Substitutions in an antibody Fv against a metallopeptidase family protein

The target is a metallopeptidase family protein from the Terrabacteria group: MFSPSQITLDDFQELVEEALLTLPDEISSVMDNVAVTVAEHPSAAQRRAVRLKPGQALYGLYQGVPLTRRATNYGMVPPDRITIFMYPMVYNHHTPEAIRRQVRRTVLHEIGHHFGMDEDHLRRLGY

The starting Fv, with heavy (HC) and light (LC) chains each numbered sequentially: VH: EVQLVESGGGLVQPGGSLRLSCAASGYSFSSHAMNWVRQAPGKGLEWVGMIIILINKTRYNQKFKDRFTISVDKSKNTLYLQMNSLRAEDTAVYYCARLKVLDDQIVSDYWGQGTLVTVSS VL: DIQMTQSPSSLSASVGDRVTITCRASKTINNALAWYQQKPGKAPKLLIYSASSLYSGVPSRFSGSGSGTDFTLTISSLQPEDFATYYCQQSYSRTFTFGQGTKVEIK

Co-folded model of the target and the binder:
């Protein structure tokens, strides 16, 4: 167990990388062209894009064009991105194991919904 | 079944270069990490480095960071080790191994048979 | 880097003996310790992960214990097929490290 004040962004990135190794194959197989990044906090633009309410935590955000729209100009569009936010995560989860589990849940949710999976499907994958 | 087959080993002169390959089959290549481990004749195991294939992220034993490069070709399910500026002490059997997370530990759960690299004039 | 020191470097034992091999880390690695077995001319095989968890298909005569810096692999009743070299490995840090190995010879 560690405190949020003792974790660096590099430490957090390592936990995120390790969590990605626990993803179900169905999810990891569709992530080949998805960039995974970390940030300390959501930007103001990111908070506005999801209409984040005061007091709500945002653990991650998928930004990109749905696959059905992408088929017409895929080579001219930047890679999709998922950003995992450190401080929302570490203030609410206080062990490496808990953080890895929450990262996994966040990625399942963001990726699953982007690729059209409903909540029942996500639940079967372990969400 | 999971199979890992190394190739590309052989005799090379000091200062030379060599690229090793590890062909993987029987599992979802992109959803795992992989690493290279070497063993000099009569010696113990030495970790060379790893790649998290999903995000193309590498980590290296600092001893090798400027001379060895790990990469993948996802379309061929193949892991590579590019070795440059080879020295006699790089003579070893080179193993590729699949990495998996078990109970929050990263371990090598499947290994190839190894390929021998001999660096000698 | 975290250094891993195994003891002894080698040992000879008879079939049926209880064999104990130790591994010490230079810094705490909590329970992020694995044991591998390597027979002559073969690739290593995973035996134990997370210090004490038995990998699938590994005989129950193998067991692991310890946490922090001091770890032990035990073979409760040595069998002829257990002659091999045993390696501990930490995967707590960004860079993994192996112990130098312990060769177990059947007398």
């Amino acid at each position: 167990m560690f405190s949020p004040s003792q974790i660096t962004l590099d430490d957090f990135q390592e936990l995120v990388e390790e969590a990605l190794l626990t993803l179900p194959d169905e999810i990891s197989s569709v992530m080949d062209n998805v960039a995974v990044t970390v940030a300390e906090h959501p930007s103001a633009a990111q908070r506005r894009a999801v209409r984040l309410k005061p007091g709500q935590a945002l653990y991650g955000l998928y930004q990109g064009v749905p696959l059905t729209r992408r088929a017409t100009n895929y080579g001219m569009v930047p890679p999709d991105r998922i950003t995992i936010f450190m401080y929302p995560m570490v203030y609410n989860h206080h062990t490496p194991e808990a953080i890895r589990r929450q990262v996994r849940r966040t990625v399942l949710h963001e990726i699953g919904h982007h690729f059209g999976m409903d909540e029942d499907h996500l639940r079967r994958l372990g969400y | 079944e999971v199979q890992l087959v190394e190739s590309g080993g052989g005799l090379v002169q000091p200062g030379g270069s060599l690229r090793l390959s590890c062909a993987a089959s029987g599992y979802s290549f992109s959803s795992h990490a992989m690493n290279w481990v070497r063993q000099a004749p009569g010696k113990g195991l030495e970790w060379v480095g790893m790649i998290i294939i999903l995000i193309n992220k590498t980590r290296y034993n600092q001893k090798f960071k400027d001379r060895f490069t790990i990469s993948v070709d996802k379309s061929k399910n193949t892991l590579y080790l590019q070795m440059n500026s080879l020295r006699a002490e790089d003579t070893a059997v080179y193993y590729c191994a699949r990495l998996k997370v078990l109970d929050d530990q990263i371990v090598s759960d499947y290994w190839g048979q190894g390929t021998l690299v001999t660096v000698s004039s | 880097d975290i250094q891993m020191t195994q003891s002894p470097s080698s040992l000879s034992a008879s079939v049926g003996d209880r064999v104990t091999i130790t591994c010490r880390a230079s810094k705490t690695i909590n329970n992020a310790l694995a044991w591998y077995q390597q027979k002559p001319g073969k690739a290593p095989k995973l035996l134990i992960y997370s210090a004490s968890s038995l990998y699938s298909g590994v005989p129950s005569r193998f067991s692991g214990s310890g946490s922090g810096t001091d770890f032990t692999l035990t073979i409760s009743s040595l069998q002829p097929e257990d002659f091999a070299t045993y390696y501990c490995q930490q995967s707590y840090s960004r860079t993994f490290t192996f112990g130098q190995g312990t060769k177990v010879e059947i007398k």

All structures and binding outcomes here are computer predictions, not measurements.

Problem: The starting design, our first baseline, has no reliable pose, so the contacts of HC Leu102 in CDR-H3 are unknown. Is HC L102D likely to harm binding?

Solution: Yes, likely harmful. A charge replaces a hydrophobic side chain, but no clear pose emerges to explain the loss.

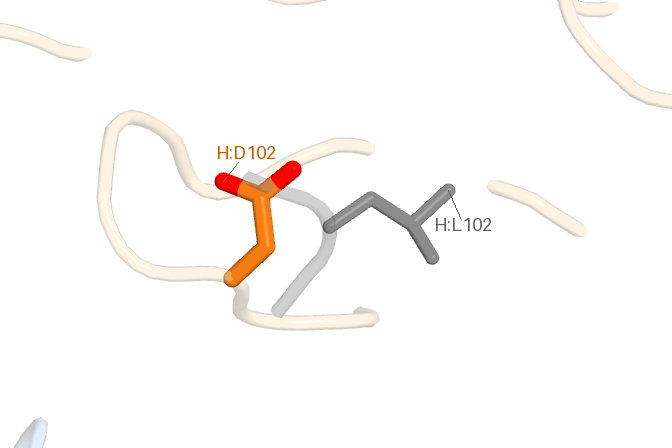
HC L102D, with the old side chain gray and the new one orange; target residues, blue in other close-ups, are too distant to draw. The close-ups each come from a single predicted structure, whose polar contacts are dashed; the discussion ignores those that don't recur across predictions.

Problem: HC Ile106, also in CDR-H3, has no known partners. Would you expect HC I106L to bind more tightly or more loosely than the baseline?

Solution: More loosely, by prediction. Leucine only moves the side chain's branch point, and the pose stays uncertain.

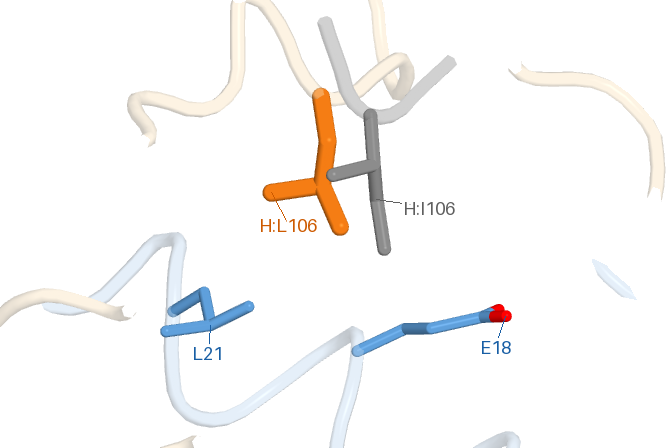
HC I106L with target Glu18 and Leu21.

Problem: HC Ala33 sits in CDR-H1, its contacts undefined. Should HC A33M bind worse than the baseline?

Solution: Yes, it is predicted to be worse. Methionine needs more room, though without a dependable pose crowding is only a guess.

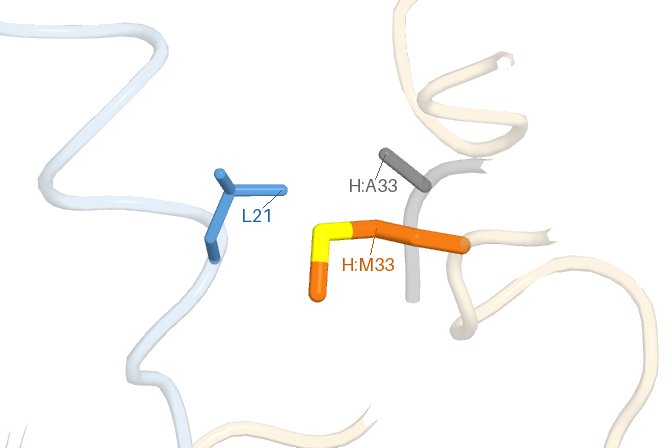
HC A33M with target Leu21.

Problem: Returning to the unplaced HC Ile106, give a verdict on HC I106V: tighter, looser or the same predicted binding?

Solution: Looser. Valine keeps the branching and drops one carbon, leaving the complex unresolved.

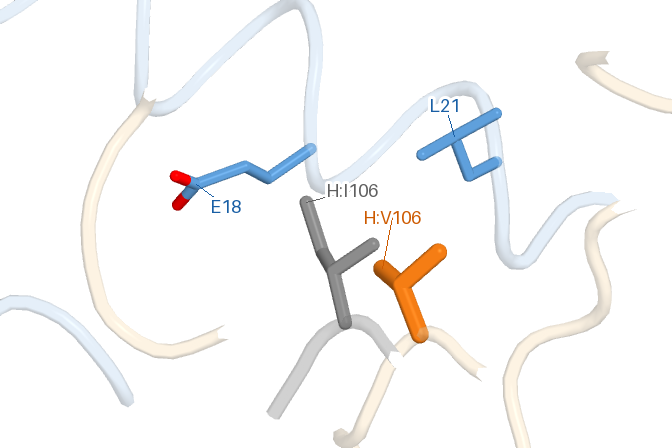
HC I106V with target Glu18 and Leu21.

Problem: What verdict would you give HC I106S, which makes the same position small and polar?

Solution: Unfavourable; computed binding goes down. No contacts can be assigned, but the position may prefer isoleucine's shape.

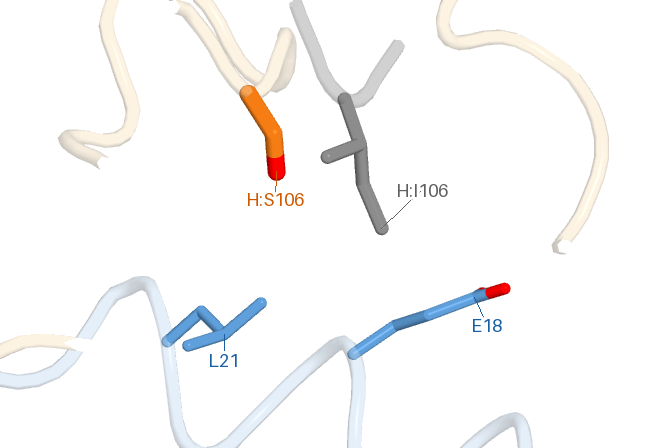
HC I106S with target Glu18 and Leu21.

Problem: HC Ser31 in CDR-H1 has no established contacts. Is HC S31R likely to harm binding?

Solution: Yes, likely harmful. Although the target is rich in acidic residues, a positive charge here does not settle the pose.

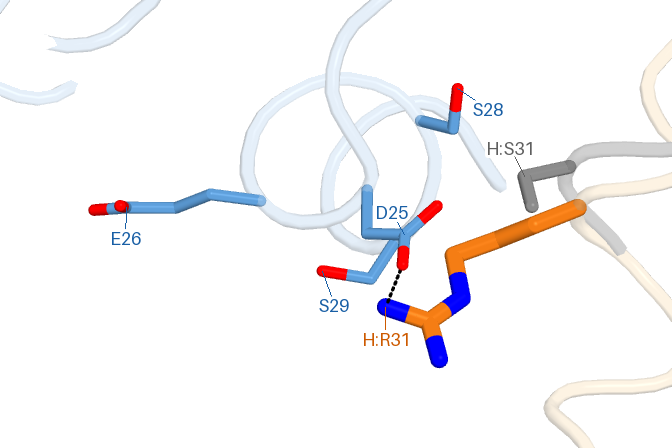
HC S31R with target Asp25, Glu26, Ser28 and Ser29.

Problem: HC I106M puts a flexible, unbranched side chain in place of the CDR-H3 isoleucine. Should it bind more tightly or more loosely?

Solution: More loosely, the prediction says. The pose is still unclear, but hydrophobicity alone seems insufficient here.

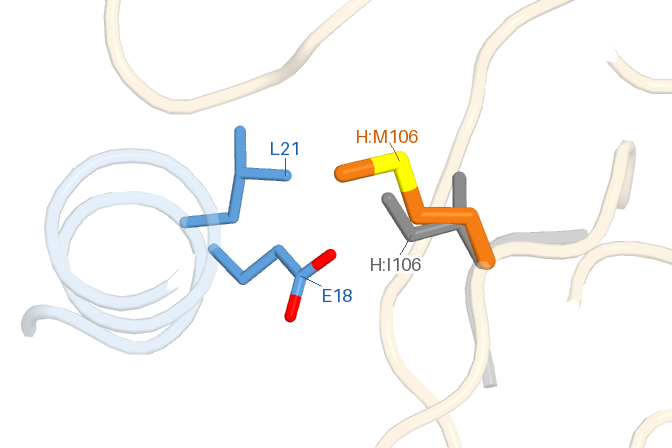
HC I106M with target Glu18 and Leu21.

Problem: Neither HC Ile106 nor LC Arg94, in CDR-L3, has defined contacts. Should the conservative pair HC I106L/LC R94K bind worse than the baseline?

Solution: Yes, modelled binding is worse, again without a trustworthy pose. The leucine is unfavourable alone, so the lysine's share is unknown.

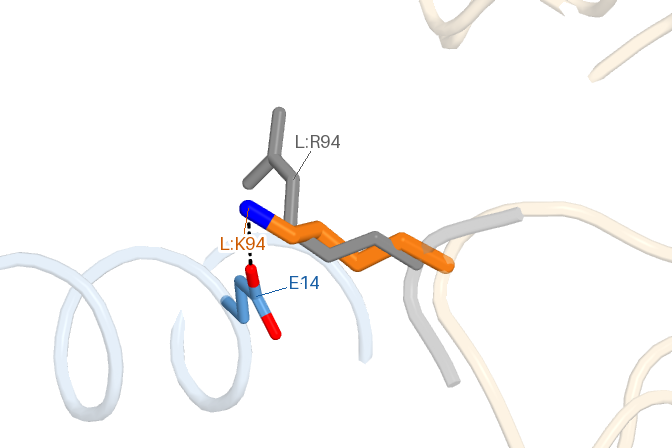
LC R94K with target Glu14.

Problem: HC A33D/I52F adds a charge to CDR-H1 and an aromatic ring to CDR-H2, replacing residues with unknown partners. Is predicted binding tighter, looser or the same?

Solution: Looser. Placement remains doubtful, and the two effects cannot be separated. The starting design is still the baseline.

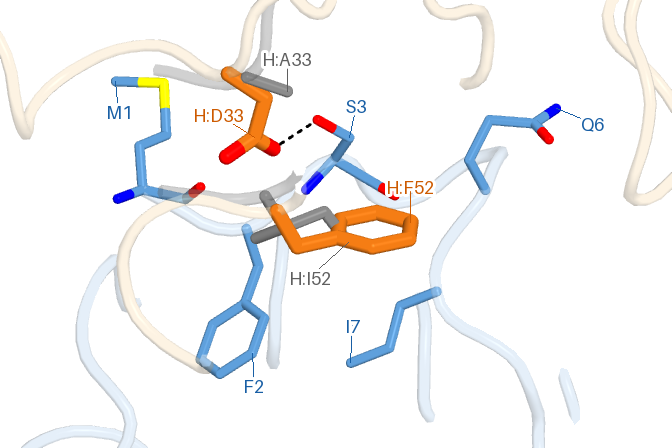
HC A33D/I52F, with the old binder laid onto the new pose, beside target Met1, Phe2, Ser3, Gln6 and Ile7.

Problem: What verdict would you give HC I52G, which removes the side chain of the unplaced HC Ile52 in CDR-H2?

Solution: Very favourable; predicted binding rises sharply, and this becomes the baseline. A credible pose appears, with HC Gly52 just grazing target Glu17. So slight a contact hardly explains the gain. More plausibly, glycine removes an obstruction or lets the loop bend to fit the target helix.

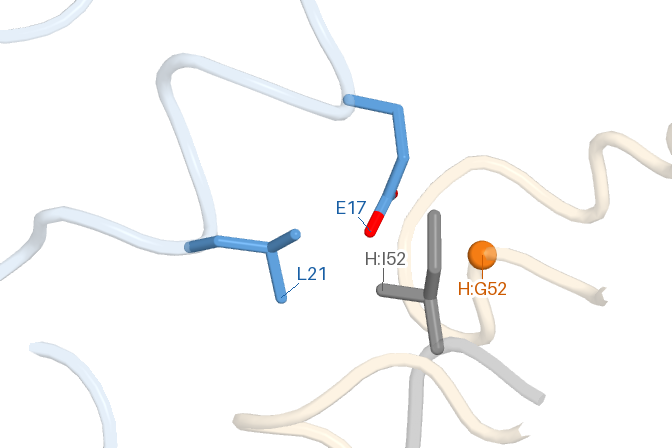
HC I52G with target Glu17 and Leu21.

Problem: In this pose, HC Asp104 in CDR-H3 makes no lasting contact with the target. Is HC D104H likely to harm binding?

Solution: Yes, likely very harmful, and the pose becomes unreliable again. The contacts do not explain this. The aspartate may support the loop's shape or attract the target from a distance.

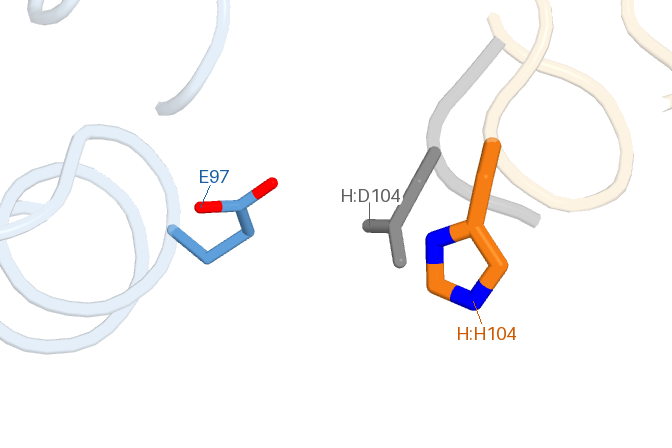
HC D104H with target Glu97.

Problem: HC Ser28 in CDR-H1 rests against target Ser29 and hydrogen-bonds to target Asp32. HC Lys57 in CDR-H2 forms a salt bridge with target Asp10 and lies against target Gln13 and Glu14. Should HC S28V/K57R bind more tightly or more loosely?

Solution: More tightly, by prediction, and both substitutions join the baseline. HC Val28 stays against target Ser29 but gives up the hydrogen bond. HC Arg57 still meets target Gln13 and now bridges both Asp10 and Glu14. Arginine's broad charged group suits two neighbouring acids, which may explain the gain, although neither substitution is tested alone.

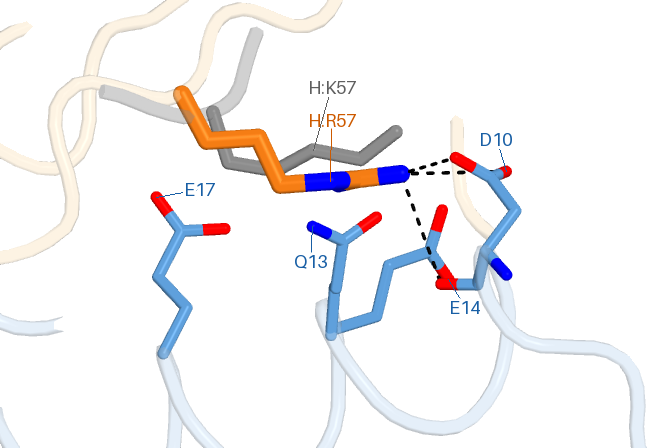
HC K57R with target Asp10, Gln13, Glu14 and Glu17.

Problem: HC His32 in CDR-H1 only brushes target Leu21. Should HC H32Y bind worse than the baseline?

Solution: No, it is expected to bind better, and it is kept. HC Tyr32 touches target Leu21 just as lightly, but its neighbour HC Ser31 gains a hydrogen bond to target Ser28. The larger ring may help indirectly by positioning the loop.

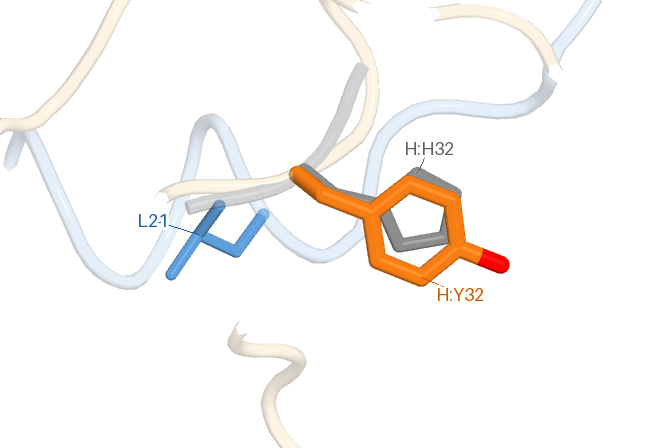
HC H32Y with target Leu21.

Problem: In CDR-H3, HC Asp103 has no persistent partner, while HC Asp104 now lies against target Arg100 in a salt bridge. Give a verdict on HC D103N/D104H: tighter, looser or the same predicted binding?

Solution: Much looser, with no dependable pose left. Two negative charges disappear, including the partner of target Arg100. Given its earlier effect alone, HC D104H probably accounts for much of the damage.

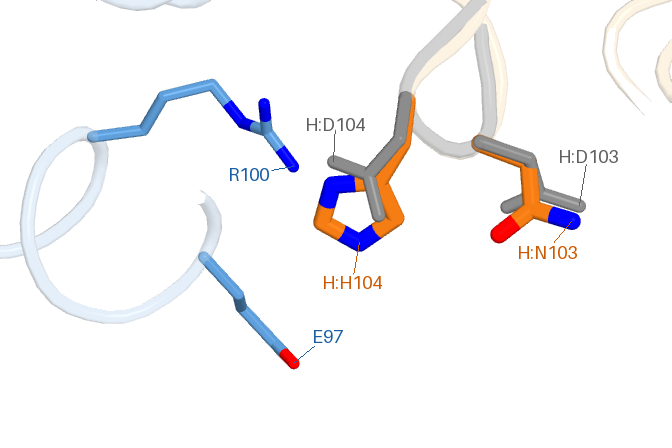
HC D103N/D104H, laid onto the earlier design's pose, with target Glu97 and Arg100.

Problem: HC Val101 in CDR-H3 nestles against target Glu18, Leu21 and Thr22, and HC Asp104 pairs with target Arg100. What verdict would you give HC V101T/D104H?

Solution: Very unfavourable; computed binding falls steeply. HC Thr101 keeps target Leu21 and Thr22 but loses Glu18, and HC His104 finds no stable partner. HC Tyr32 gains a hydrogen bond to target Asp25, yet HC Ser31 loses its bonds to target Asp25 and Ser28, and framework HC Lys74 loses its bond to the backbone of target Asp32. The broken salt bridge is a likely contributor, and the distant losses suggest that the binder shifts.

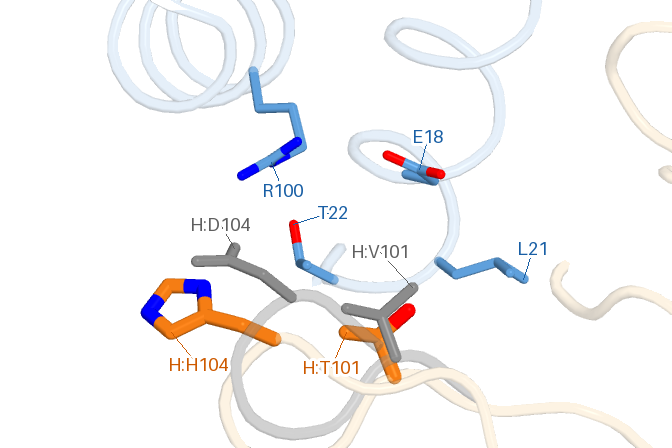
HC V101T/D104H with target Glu18, Leu21, Thr22 and Arg100.

Problem: HC V101T/D103N replaces the same packed valine along with HC Asp103, which has no consistent target contact. Should it bind worse than the baseline?

Solution: Yes, it is predicted to be worse, though by less than the variants carrying HC His104. HC Thr101 sits against target Leu21 and Thr22 and hydrogen-bonds to the backbone of target Glu18. That bond may not repay the cost of taking a hydroxyl out of water, or the charge of HC Asp103 may matter. This step cannot distinguish the two.

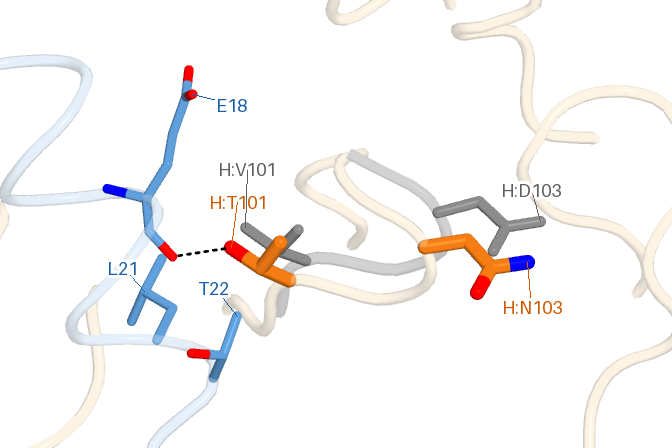
HC V101T/D103N with target Glu18, Leu21 and Thr22.

The best design carries HC S28V/H32Y/I52G/K57R: VH: EVQLVESGGGLVQPGGSLRLSCAASGYVFSSYAMNWVRQAPGKGLEWVGMIGILINRTRYNQKFKDRFTISVDKSKNTLYLQMNSLRAEDTAVYYCARLKVLDDQIVSDYWGQGTLVTVSS VL: DIQMTQSPSSLSASVGDRVTITCRASKTINNALAWYQQKPGKAPKLLIYSASSLYSGVPSRFSGSGSGTDFTLTISSLQPEDFATYYCQQSYSRTFTFGQGTKVEIK

It is predicted to bind far better than the start, with moderate confidence in the modelled interface.

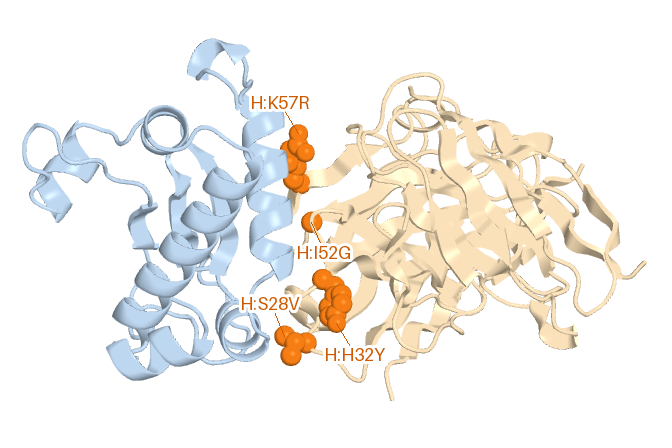
The final complex, with the target pale blue, the binder pale orange and side chains that differ from the start as orange spheres.

The predictions favour positive side chains facing the target's acidic helix. HC Arg57 pairs with target Asp10 and Glu14, HC Arg59 with target Glu17, and LC Arg94 with target Asp11 and Glu14. The charges reverse at HC Asp104, which meets target Arg100.

They also favour well-fitted aliphatic side chains. HC Ala33, Val101 and Ile106 gather around target Leu21, and HC Ile55 covers target Val16 and Glu17. HC Leu54 lies on target Leu20 and Met31 while its backbone hydrogen-bonds to that of target Val36. Further along, HC Val28 rests on target Asp25 and Ser29, and the small polar HC Ser30 and Ser31 supply hydrogen bonds to target Asp32, Asp25 and Ser28. HC Gly52, the largest gain, and HC Tyr32 appear to help mainly through fit.

The predictions argue against bulk at HC 33 or 52, arginine at HC 31, aspartate at HC 102 and all tested replacements of HC Ile106, although those variants lack a reliable pose. Their strongest warning is against exchanging HC Asp104 for histidine.